RelE is the toxin half of a bacterial toxin–antitoxin pair, a small protein that cuts messenger RNA on the ribosome. The version used here comes from Verrucomicrobiota, and the sequence may be only one domain of it. The binder is a nanobody. All structures and binding changes here are computed by a model; none has been measured in a laboratory.

Target, RelE: MRLTPAPDRHNLCRVRVIKEKFLREAAPAKSKAGKWLLTWIAVVKNADWRSIRDVRATYPSADPVKVASGRMVTIFNVCGNDFRLITAIHYDKQRLYTLRFMTHADYSKNDWKKEL

Starting nanobody: QVQLVESGGGLVQAGDSLRLSCAASGRTGSIFAMAWFRQAPGKEREFVAAIIWSSGKTYYADSVRGRFTISKDNAKNTVNLRMNSLKSEDTAIYYCAARNYMSTSTNSRPSSYKYWGQGTQVTVSS

Modelled complex:
Amino acid sequence: MRLTPAPDRHNLCRVRVIKEKFLREAAPAKSKAGKWLLTWIAVVKNADWRSIRDVRATYPSADPVKVASGRMVTIFNVCGNDFRLITAIHYDKQRLYTLRFMTHADYSKNDWKKEL
Amino acid sequence: QVQLVESGGGLVQAGDSLRLSCAASGRTGSIFAMAWFRQAPGKEREFVAAIIWSSGKTYYADSVRGRFTISKDNAKNTVNLRMNSLKSEDTAIYYCAARNYMSTSTNSRPSSYKYWGQGTQVTVSS
């Protein structure tokens, strides 16, 4: 039994979006996609996501996919079916890495699945 | 499907300026970044400059920074490379490239670009 308990990290941690600047460059801020991405960033930063189930409570279409490296990515639909945002979520560390952003048509070609 | 066609190459003297253009056609709405690469005889293809389509942010190789300027023309779906103060070391085939996704990786890797033009020759004589 520890003499001095550590602070409860779960009460202090929210998801951190790593390299979020890349998303701000992906589409003009006033565009439909730009506005969606800014809202998404705000939602994620205030989330306490511990599994795909928590993600899907907010984003029901979020899709966990295993890629060629063997790692898991989580895919979000942006502006309905217009775009896909590919991320890696490290639930234990409360970190989300933004990896790729592309049109739905290019996403459907699966090149990203082989390259990540 | 995106097609890229370069133009504007030629033979110039050291110290001269030259402007390259790259016209994109096809599914140009899927383009998120465009870049110029170059390849001299016997060397690997090297990064020159890139531009992020939506933001207009630009990136340059150290060897060309301050001398070359990449810009875009949204109305014509073209990317331009203005090359000032040309040196013999700038002699190469210049390739236009386009990337169909945004990525956190650097803009300088040829493997990140899906679409390529056939290239335009730039020769700088002393």

Residues are counted straight along each chain, not by an antibody numbering scheme.

The site on RelE combines a helix (Lys21, Phe22, Glu25, Ala26), a strand (Leu99 to Thr103) with Phe83 beside it, a second helical stretch (Ala105, Asp106, Lys109, Asp111) and loop residues Lys19, Ala27 and Pro28. It is a greasy patch ringed by charges. In the starting model, the nanobody's CDR1 reaches Phe83 and Asp106, CDR2 sits over Glu25, and CDR3 runs along the strand. This design is the first incumbent.

## Candidate 1: Phe32 and Tyr59

Problem: The substitutions are Phe32→Ile in CDR1 and Tyr59→Lys in CDR2. Phe32 rests against the target's Phe83, Phe101 and Met102, while Tyr59 only grazes Glu25. Can a smaller greasy residue and a positive charge serve here?

Solution: Predicted binding is much weaker, and the incumbent stays. The model cannot place the new side chains reliably, so their contacts are unknown. A likely factor is that Ile lacks the flat aromatic ring that Phe32 offers this greasy pocket, though Lys59 may share the blame.

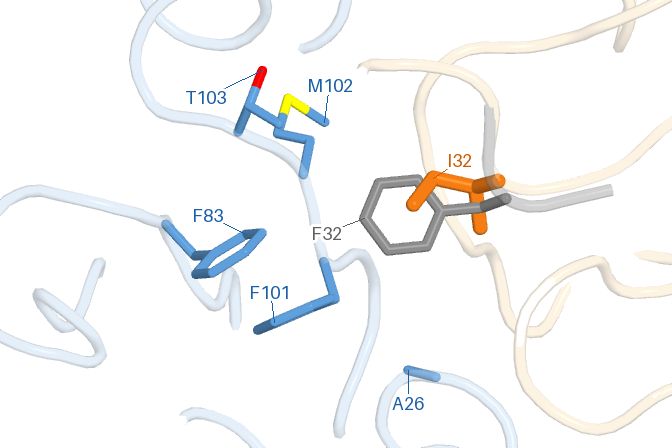
Phe32→Ile, with the old side chain in gray, the new one in orange and target residues Ala26, Phe83, Phe101, Met102 and Thr103 in blue. The close-ups each come from a single predicted structure, whose polar contacts are dashed; the description keeps to bonds found in a majority of the models.

## Candidate 2: Lys57 and Thr104

Problem: Lys57→Arg (CDR2) is joined by Thr104→Ser (CDR3). Lys57 pairs with the target's Glu25 but sits near the like-charged Lys21. Thr104 lies against Lys19 and Phe22, and its backbone hydrogen-bonds to that of Leu99. What do two such conservative swaps do?

Solution: This candidate is predicted to bind better and becomes the incumbent. Arg57 keeps the pairing with Glu25, and Ser104 keeps its predecessor's contacts while its side chain adds a hydrogen bond to the backbone of Thr98. The binder's Gln1 also gains a hydrogen bond to Lys109. The extra polar contacts probably contribute, but the two substitutions cannot be separated.

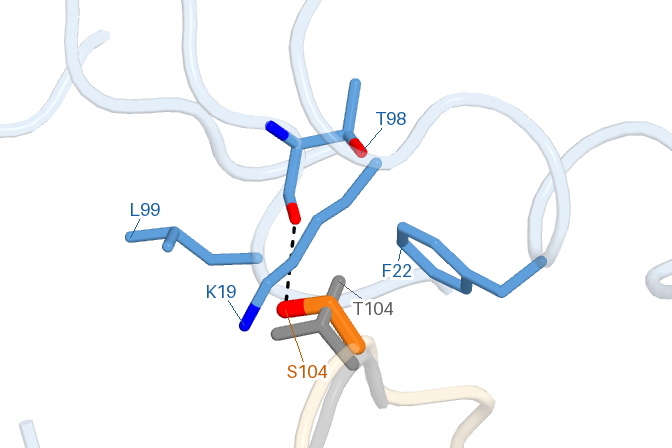
Thr104→Ser beside target residues Lys19, Phe22, Thr98 and Leu99.

## Candidate 3: Ser105 and Asn107

Problem: Two CDR3 residues without lasting target contacts change: Ser105→Asp and Asn107→Ile. Can positions that touch nothing matter?

Solution: The pair comes out ahead in the prediction and is carried forward. Neither Asp105 nor Ile107 shows a lasting contact in this model, so the contacts do not explain the gain.

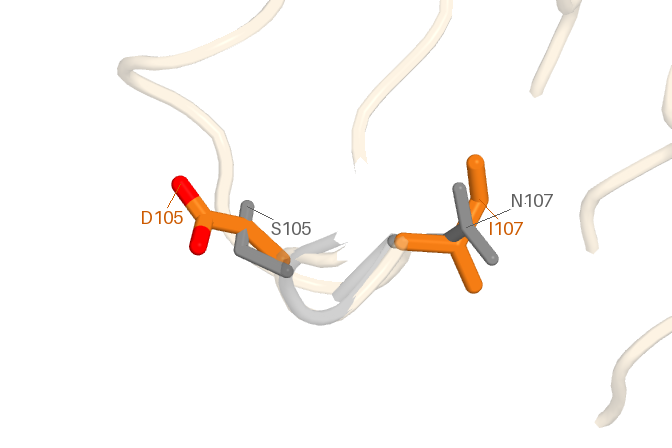
Ser105→Asp and Asn107→Ile, with no target residue close enough to be drawn.

## Candidate 4: Ile52 and Ser108

Problem: Ile52→Leu in CDR2 comes with Ser108→Pro in CDR3. Ile52 only brushes Glu25, and Ser108 has no steady partner on the target. Does reshaping one greasy side chain and stiffening the loop change anything?

Solution: Predicted binding is essentially unchanged, so the incumbent stays. Leu52 now rests on Phe22, and the binder's Met102 meets Phe101, but Ser104 loses its contact with Lys19 and its hydrogen bond to Thr98. Gains and losses may simply offset each other.

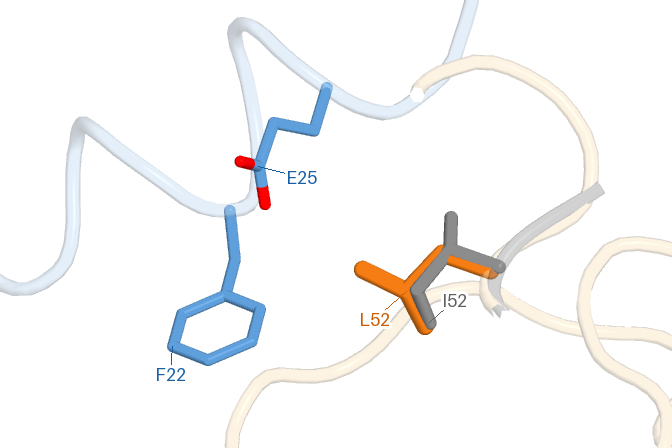
Ile52→Leu near target residues Phe22 and Glu25.

## Candidate 5: Ile52 and Asn100

Problem: Here Ile52→Phe (CDR2) is combined with Asn100→Asp (CDR3). Ile52 still just grazes Glu25; Asn100 hydrogen-bonds to the target's Asp106 and lies against it. How does the site take a larger ring and a new negative charge?

Solution: The combination is expected to hurt badly, and it is not kept. The model gives no trustworthy position for either new residue. One plausible reason is that Asp100 would set a negative charge against the negative Asp106, but Phe52 could also be at fault.

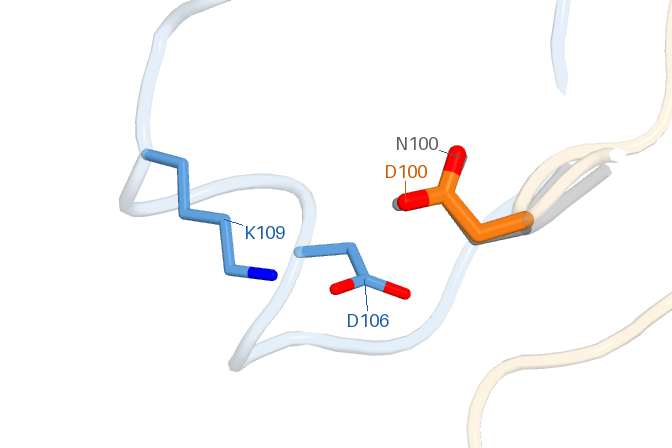
Asn100→Asp near target residues Asp106 and Lys109.

## Candidate 6: Arg57 and Ser104

Problem: Arg57→Lys and Ser104→Thr restore the starting residues at both positions, now alongside Asp105 and Ile107. Arg57 pairs with Glu25 near Lys21; Ser104 touches Lys19 and Phe22 and hydrogen-bonds to the backbone of Thr98. Are the earlier residues just as good in this setting?

Solution: The candidate falls far behind in the prediction, and the incumbent stands. Lys57 still pairs with Glu25, and Ser54 and Tyr59 gain hydrogen bonds there. However, Thr104 loses the bond to Thr98, and Ser103 loses one to the backbone of Leu99. Those lost polar contacts along the strand may outweigh the gains.

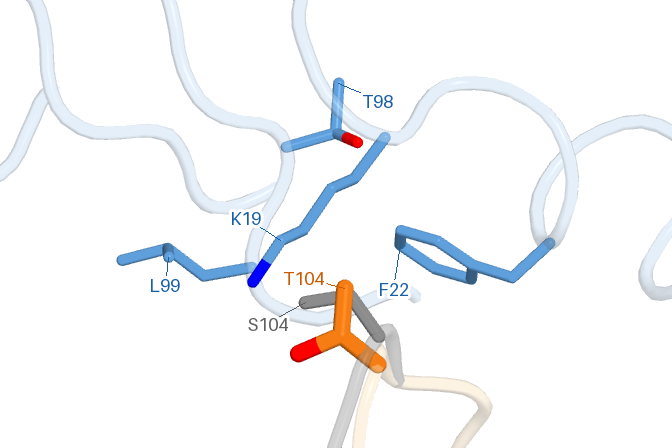
Ser104→Thr beside target residues Lys19, Phe22, Thr98 and Leu99.

## Candidate 7: Ser103 and Tyr115

Problem: Both substitutions are in CDR3: Ser103→Tyr and Tyr115→Met. The side chain of Ser103 hydrogen-bonds to the backbone of Leu99, while Tyr115 makes only slight contact with Asp106 and Lys109. Is there room for a large ring at 103?

Solution: Predicted binding is far weaker, and the incumbent is unchanged. Neither new side chain is placed with confidence. Tyr is much bulkier than Ser and may not fit so close to the strand, although Met115 cannot be ruled out as a cause.

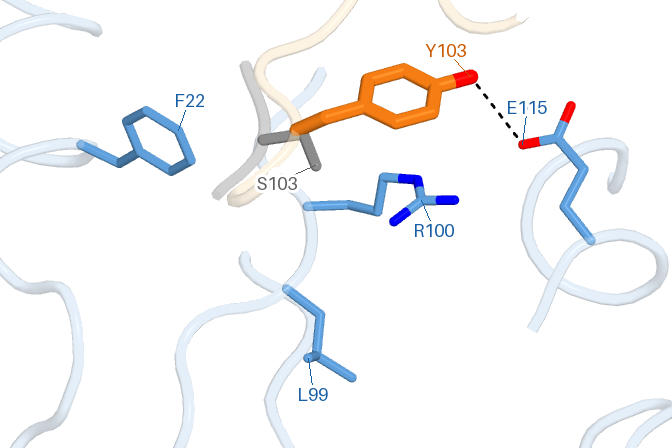
Ser103→Tyr near target residues Phe22, Leu99, Arg100 and Glu115.

## Candidate 8: Gly29, Ala33 and Thr106

Problem: Three substitutions arrive together: Gly29→Ser and Ala33→Ile in CDR1, and Thr106→Ala in CDR3. Gly29 comes only marginally near Thr103; the other two have no steady target contact. Can changes away from the main contacts alter binding?

Solution: This one is predicted to bind better and becomes the incumbent. The new residues make no notable contacts themselves. Elsewhere, Ile52 now rests on Phe22, and Arg57 lies along Lys21 and Phe22, while Ser104 gives up its contact with Lys19 and its bond to Thr98. The fuller cover over Phe22 may help, but how the three substitutions bring it about is unclear.

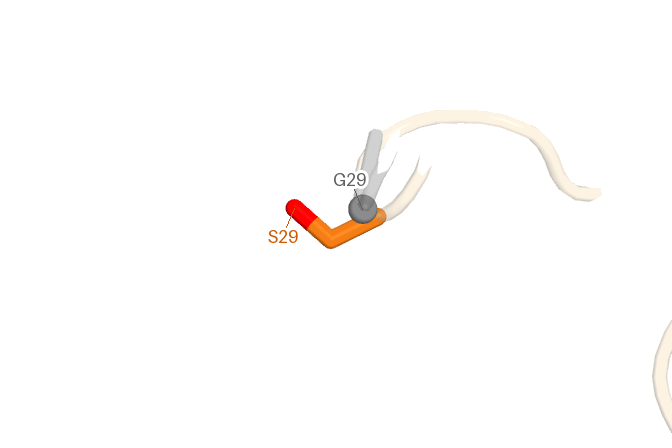
Gly29→Ser, with no target residue close enough to be drawn.

## Candidate 9: Tyr59, Tyr101 and Asp105

Problem: The substitutions are Tyr59→Glu in CDR2, with Tyr101→Phe and Asp105→Gly in CDR3. In the incumbent, Tyr59 covers Phe22, Tyr101 lies on Arg100 and Met102, and Asp105 forms a salt bridge with Lys19. How much depends on these side chains?

Solution: Predicted binding drops sharply, and the incumbent remains. The new residues have no dependable placement. Gly105 cannot pair with Lys19, which is a probable loss, but the three effects cannot be told apart.

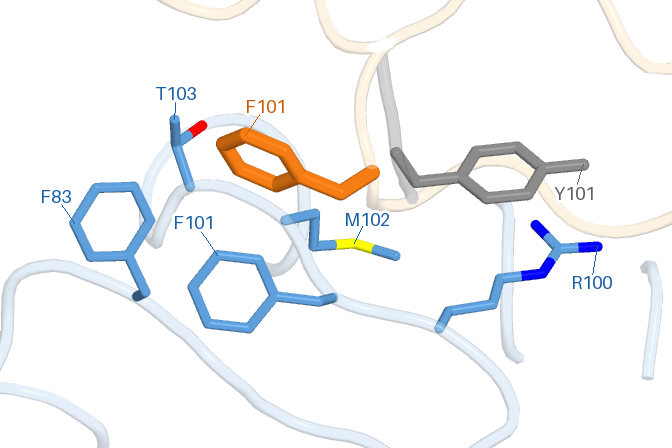
Tyr101→Phe, laid onto the earlier design's pose, with target residues Phe83, Arg100, Phe101, Met102 and Thr103.

## Candidate 10: Arg57 and Met102

Problem: Arg57→Tyr (CDR2) and Met102→Tyr (CDR3) bring in two aromatic rings. Arg57 pairs with Glu25 and covers Lys21 and Phe22; Met102 nestles among Phe22, Glu25, Ala26 and Phe101, with a backbone-to-backbone hydrogen bond to Phe101. Do rings do these jobs as well?

Solution: The candidate is predicted to bind worse and is set aside. Tyr57 touches Lys21 and Glu25, and Tyr102 gains a hydrogen bond to Glu25. Yet Ile52, Tyr59 and Ser104 all lose contact with Phe22. Tyr57 also carries no charge to match Glu25, a likely part of the cost.

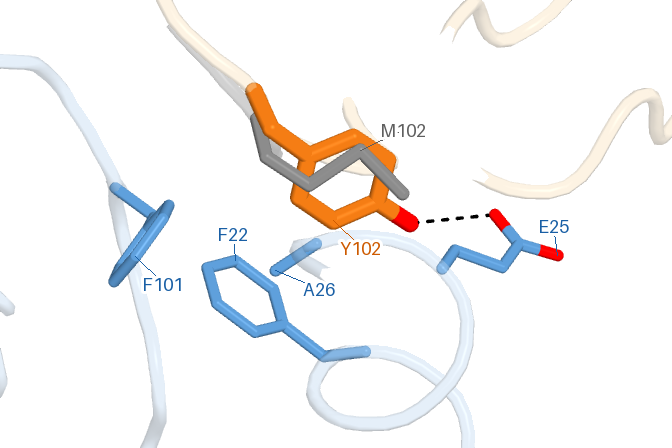
Met102→Tyr among target residues Phe22, Glu25, Ala26 and Phe101.

## Candidate 11: Arg57, Met102 and Ser104

Problem: The same two substitutions, Arg57→Tyr/Met102→Tyr, return with a third, Ser104→Tyr in CDR3. Arg57 and Met102 have the contacts just described; Ser104 hydrogen-bonds to Lys19 and touches Phe22. What does another ring add?

Solution: It comes out far behind the incumbent, a larger drop than the pair shows without Tyr104. Tyr104 covers Lys19 and Phe22 but lacks the hydrogen bond to Lys19. The comparison suggests that Tyr104 adds harm of its own, perhaps through its bulk.

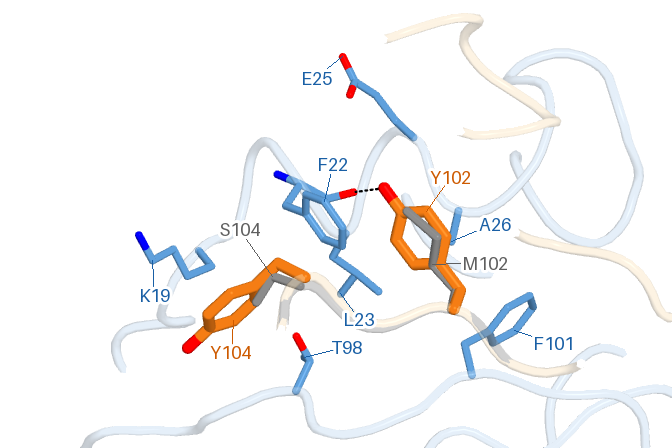
Met102→Tyr and Ser104→Tyr near target residues Lys19, Phe22, Leu23, Glu25, Ala26, Thr98 and Phe101.

## Candidate 12: Arg27 and Tyr59

Problem: Arg27→Asp in CDR1 reverses a charge, and Tyr59→Trp in CDR2 enlarges a ring. Arg27 forms a salt bridge with Asp106 but sits close to the like-charged Lys109; Tyr59 covers Phe22. Does the lost salt bridge show?

Solution: The prediction barely moves, and the incumbent stays. Asp27 has no steady contact, Trp59 still covers Phe22, and Ser104 regains Lys19. Either the salt bridge counts for little or Trp59 makes up for it; the contacts do not settle which.

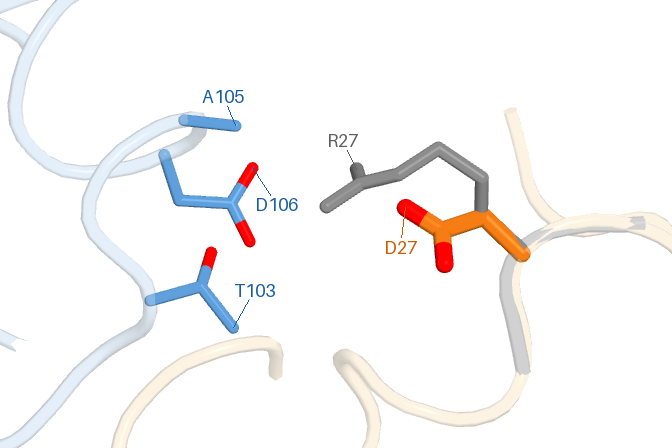
Arg27→Asp near target residues Thr103, Ala105 and Asp106.

## Candidate 13: Arg57 and Tyr101

Problem: Arg57→Lys is paired with Tyr101→Arg. Arg57 bridges to Glu25 and covers Lys21 and Phe22; Tyr101 lies on Arg100 and Met102. Can one positive charge shorten while another appears?

Solution: The pair is expected to hurt severely, and it is dropped. Its new side chains cannot be placed reliably. Arg101 would probably meet the target's Arg100 as a like charge, though Lys57 may contribute too.

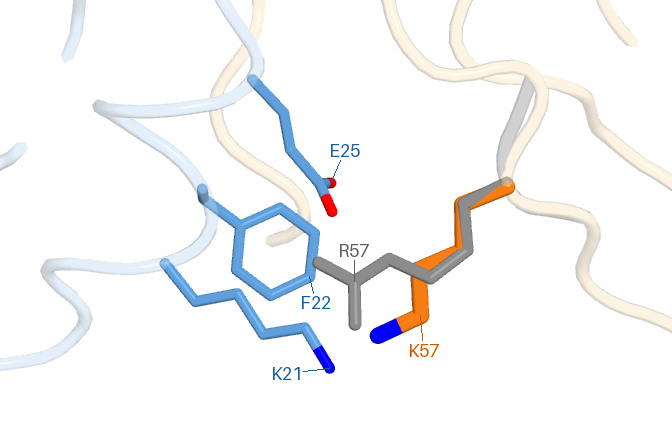
Arg57→Lys, laid onto the earlier design's pose, with target residues Lys21, Phe22 and Glu25.

## Candidate 14: Ser103 and Ser104

Problem: Neighbouring CDR3 serines become large and greasy: Ser103→Trp and Ser104→Leu. Ser103 hydrogen-bonds to the backbone of Leu99, and Ser104 to Lys19 while touching Phe22. Does more greasy surface pay here?

Solution: Predicted binding is much weaker, and the incumbent holds. Trp103 reaches Lys19, Phe22, Thr98 and Leu99, and Leu104 keeps Phe22, but Ile52 and Arg57 lose their hold on Phe22. The added bulk probably displaces better contacts.

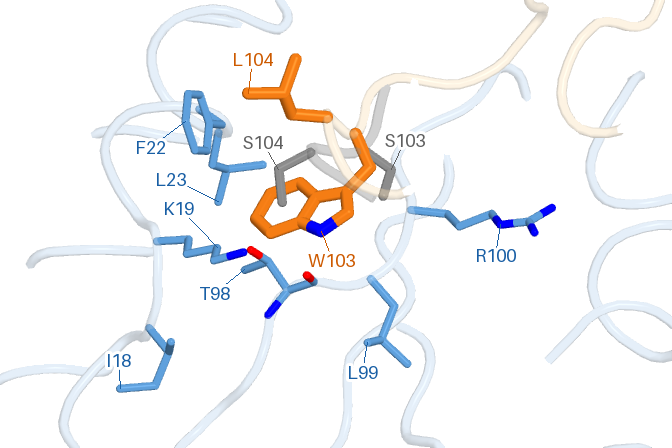
Ser103→Trp and Ser104→Leu near target residues Ile18, Lys19, Phe22, Leu23, Thr98, Leu99 and Arg100.

## Candidate 15: Ser30 and Arg57

Problem: Ser30→Gln in CDR1 accompanies Arg57→Asn in CDR2. Ser30 has only faint contact with Thr103 and Asp106; Arg57 pairs with Glu25 and covers Lys21 and Phe22. Can a short, neutral polar residue replace Arg57?

Solution: The candidate lands far behind in the prediction and is not adopted. Gln30 meets Asp106 and Asn57 hydrogen-bonds to Glu25, but Ile52, Tyr59 and Ile107 all lose Phe22. Asn is shorter than Arg and uncharged, which likely weakens this corner.

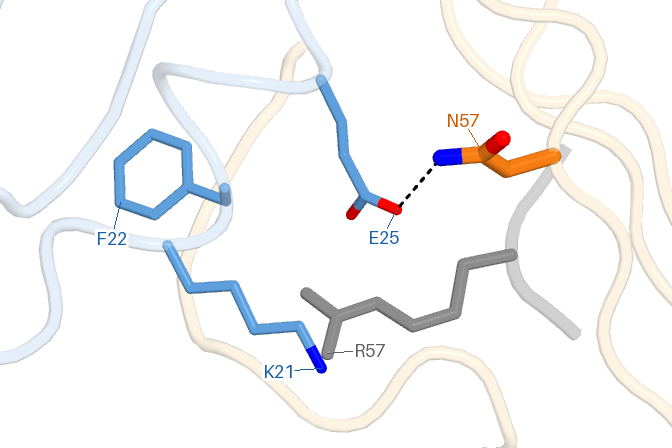
Arg57→Asn near target residues Lys21, Phe22 and Glu25.

## The final design and what the site wants

The best design is candidate 8, which carries Lys57→Arg/Thr104→Ser, Ser105→Asp/Asn107→Ile and Gly29→Ser/Ala33→Ile/Thr106→Ala. Its predicted binding is far stronger than the starting design's.

Final nanobody: QVQLVESGGGLVQAGDSLRLSCAASGRTSSIFIMAWFRQAPGKEREFVAAIIWSSGRTYYADSVRGRFTISKDNAKNTVNLRMNSLKSEDTAIYYCAARNYMSSDAISRPSSYKYWGQGTQVTVSS

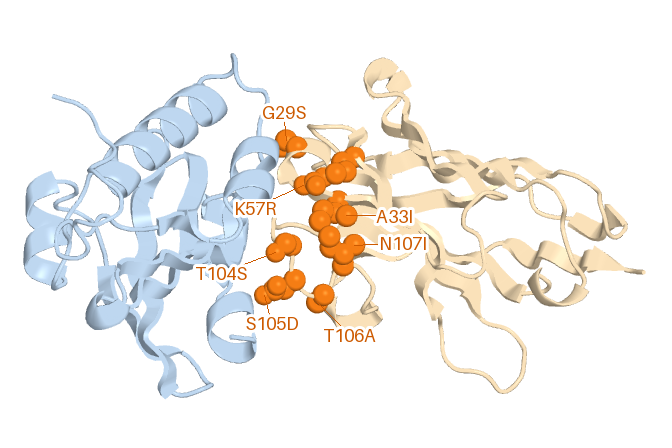
The whole final complex, with the target in pale blue, the nanobody in pale orange and the side chains that differ from the start as orange spheres.

The predictions favor a binder that covers Phe22 and matches the charges around it. Position 57 wants Arg, long and positive, to pair with Glu25 and lie over Phe22; Lys, Tyr and Asn all fall behind, though always with partner substitutions. Position 59 appears to want an aromatic ring: Tyr serves, Trp is tolerated, and the candidates with Lys or Glu fail. At 52, Ile or Leu suits better than Phe seems to.

Along the strand, small polar residues are favored. Ser103 and Ser104 hydrogen-bond there, and every candidate with a larger residue in place of either falls far behind. Met102 fits its greasy pocket, and Asp105 answers Lys19. Phe32 and Tyr101 look valuable against the greasy strand face, and Asn100 against Asp106, but each was tested only in company. Arg27 may be dispensable, while Lys114, which pairs with Asp111, is untested.

What to avoid, on these predictions, is bulk at 103 and 104, loss of positive charge at 57, and probably a positive charge at 101 facing Arg100 or a negative one at 100 facing Asp106.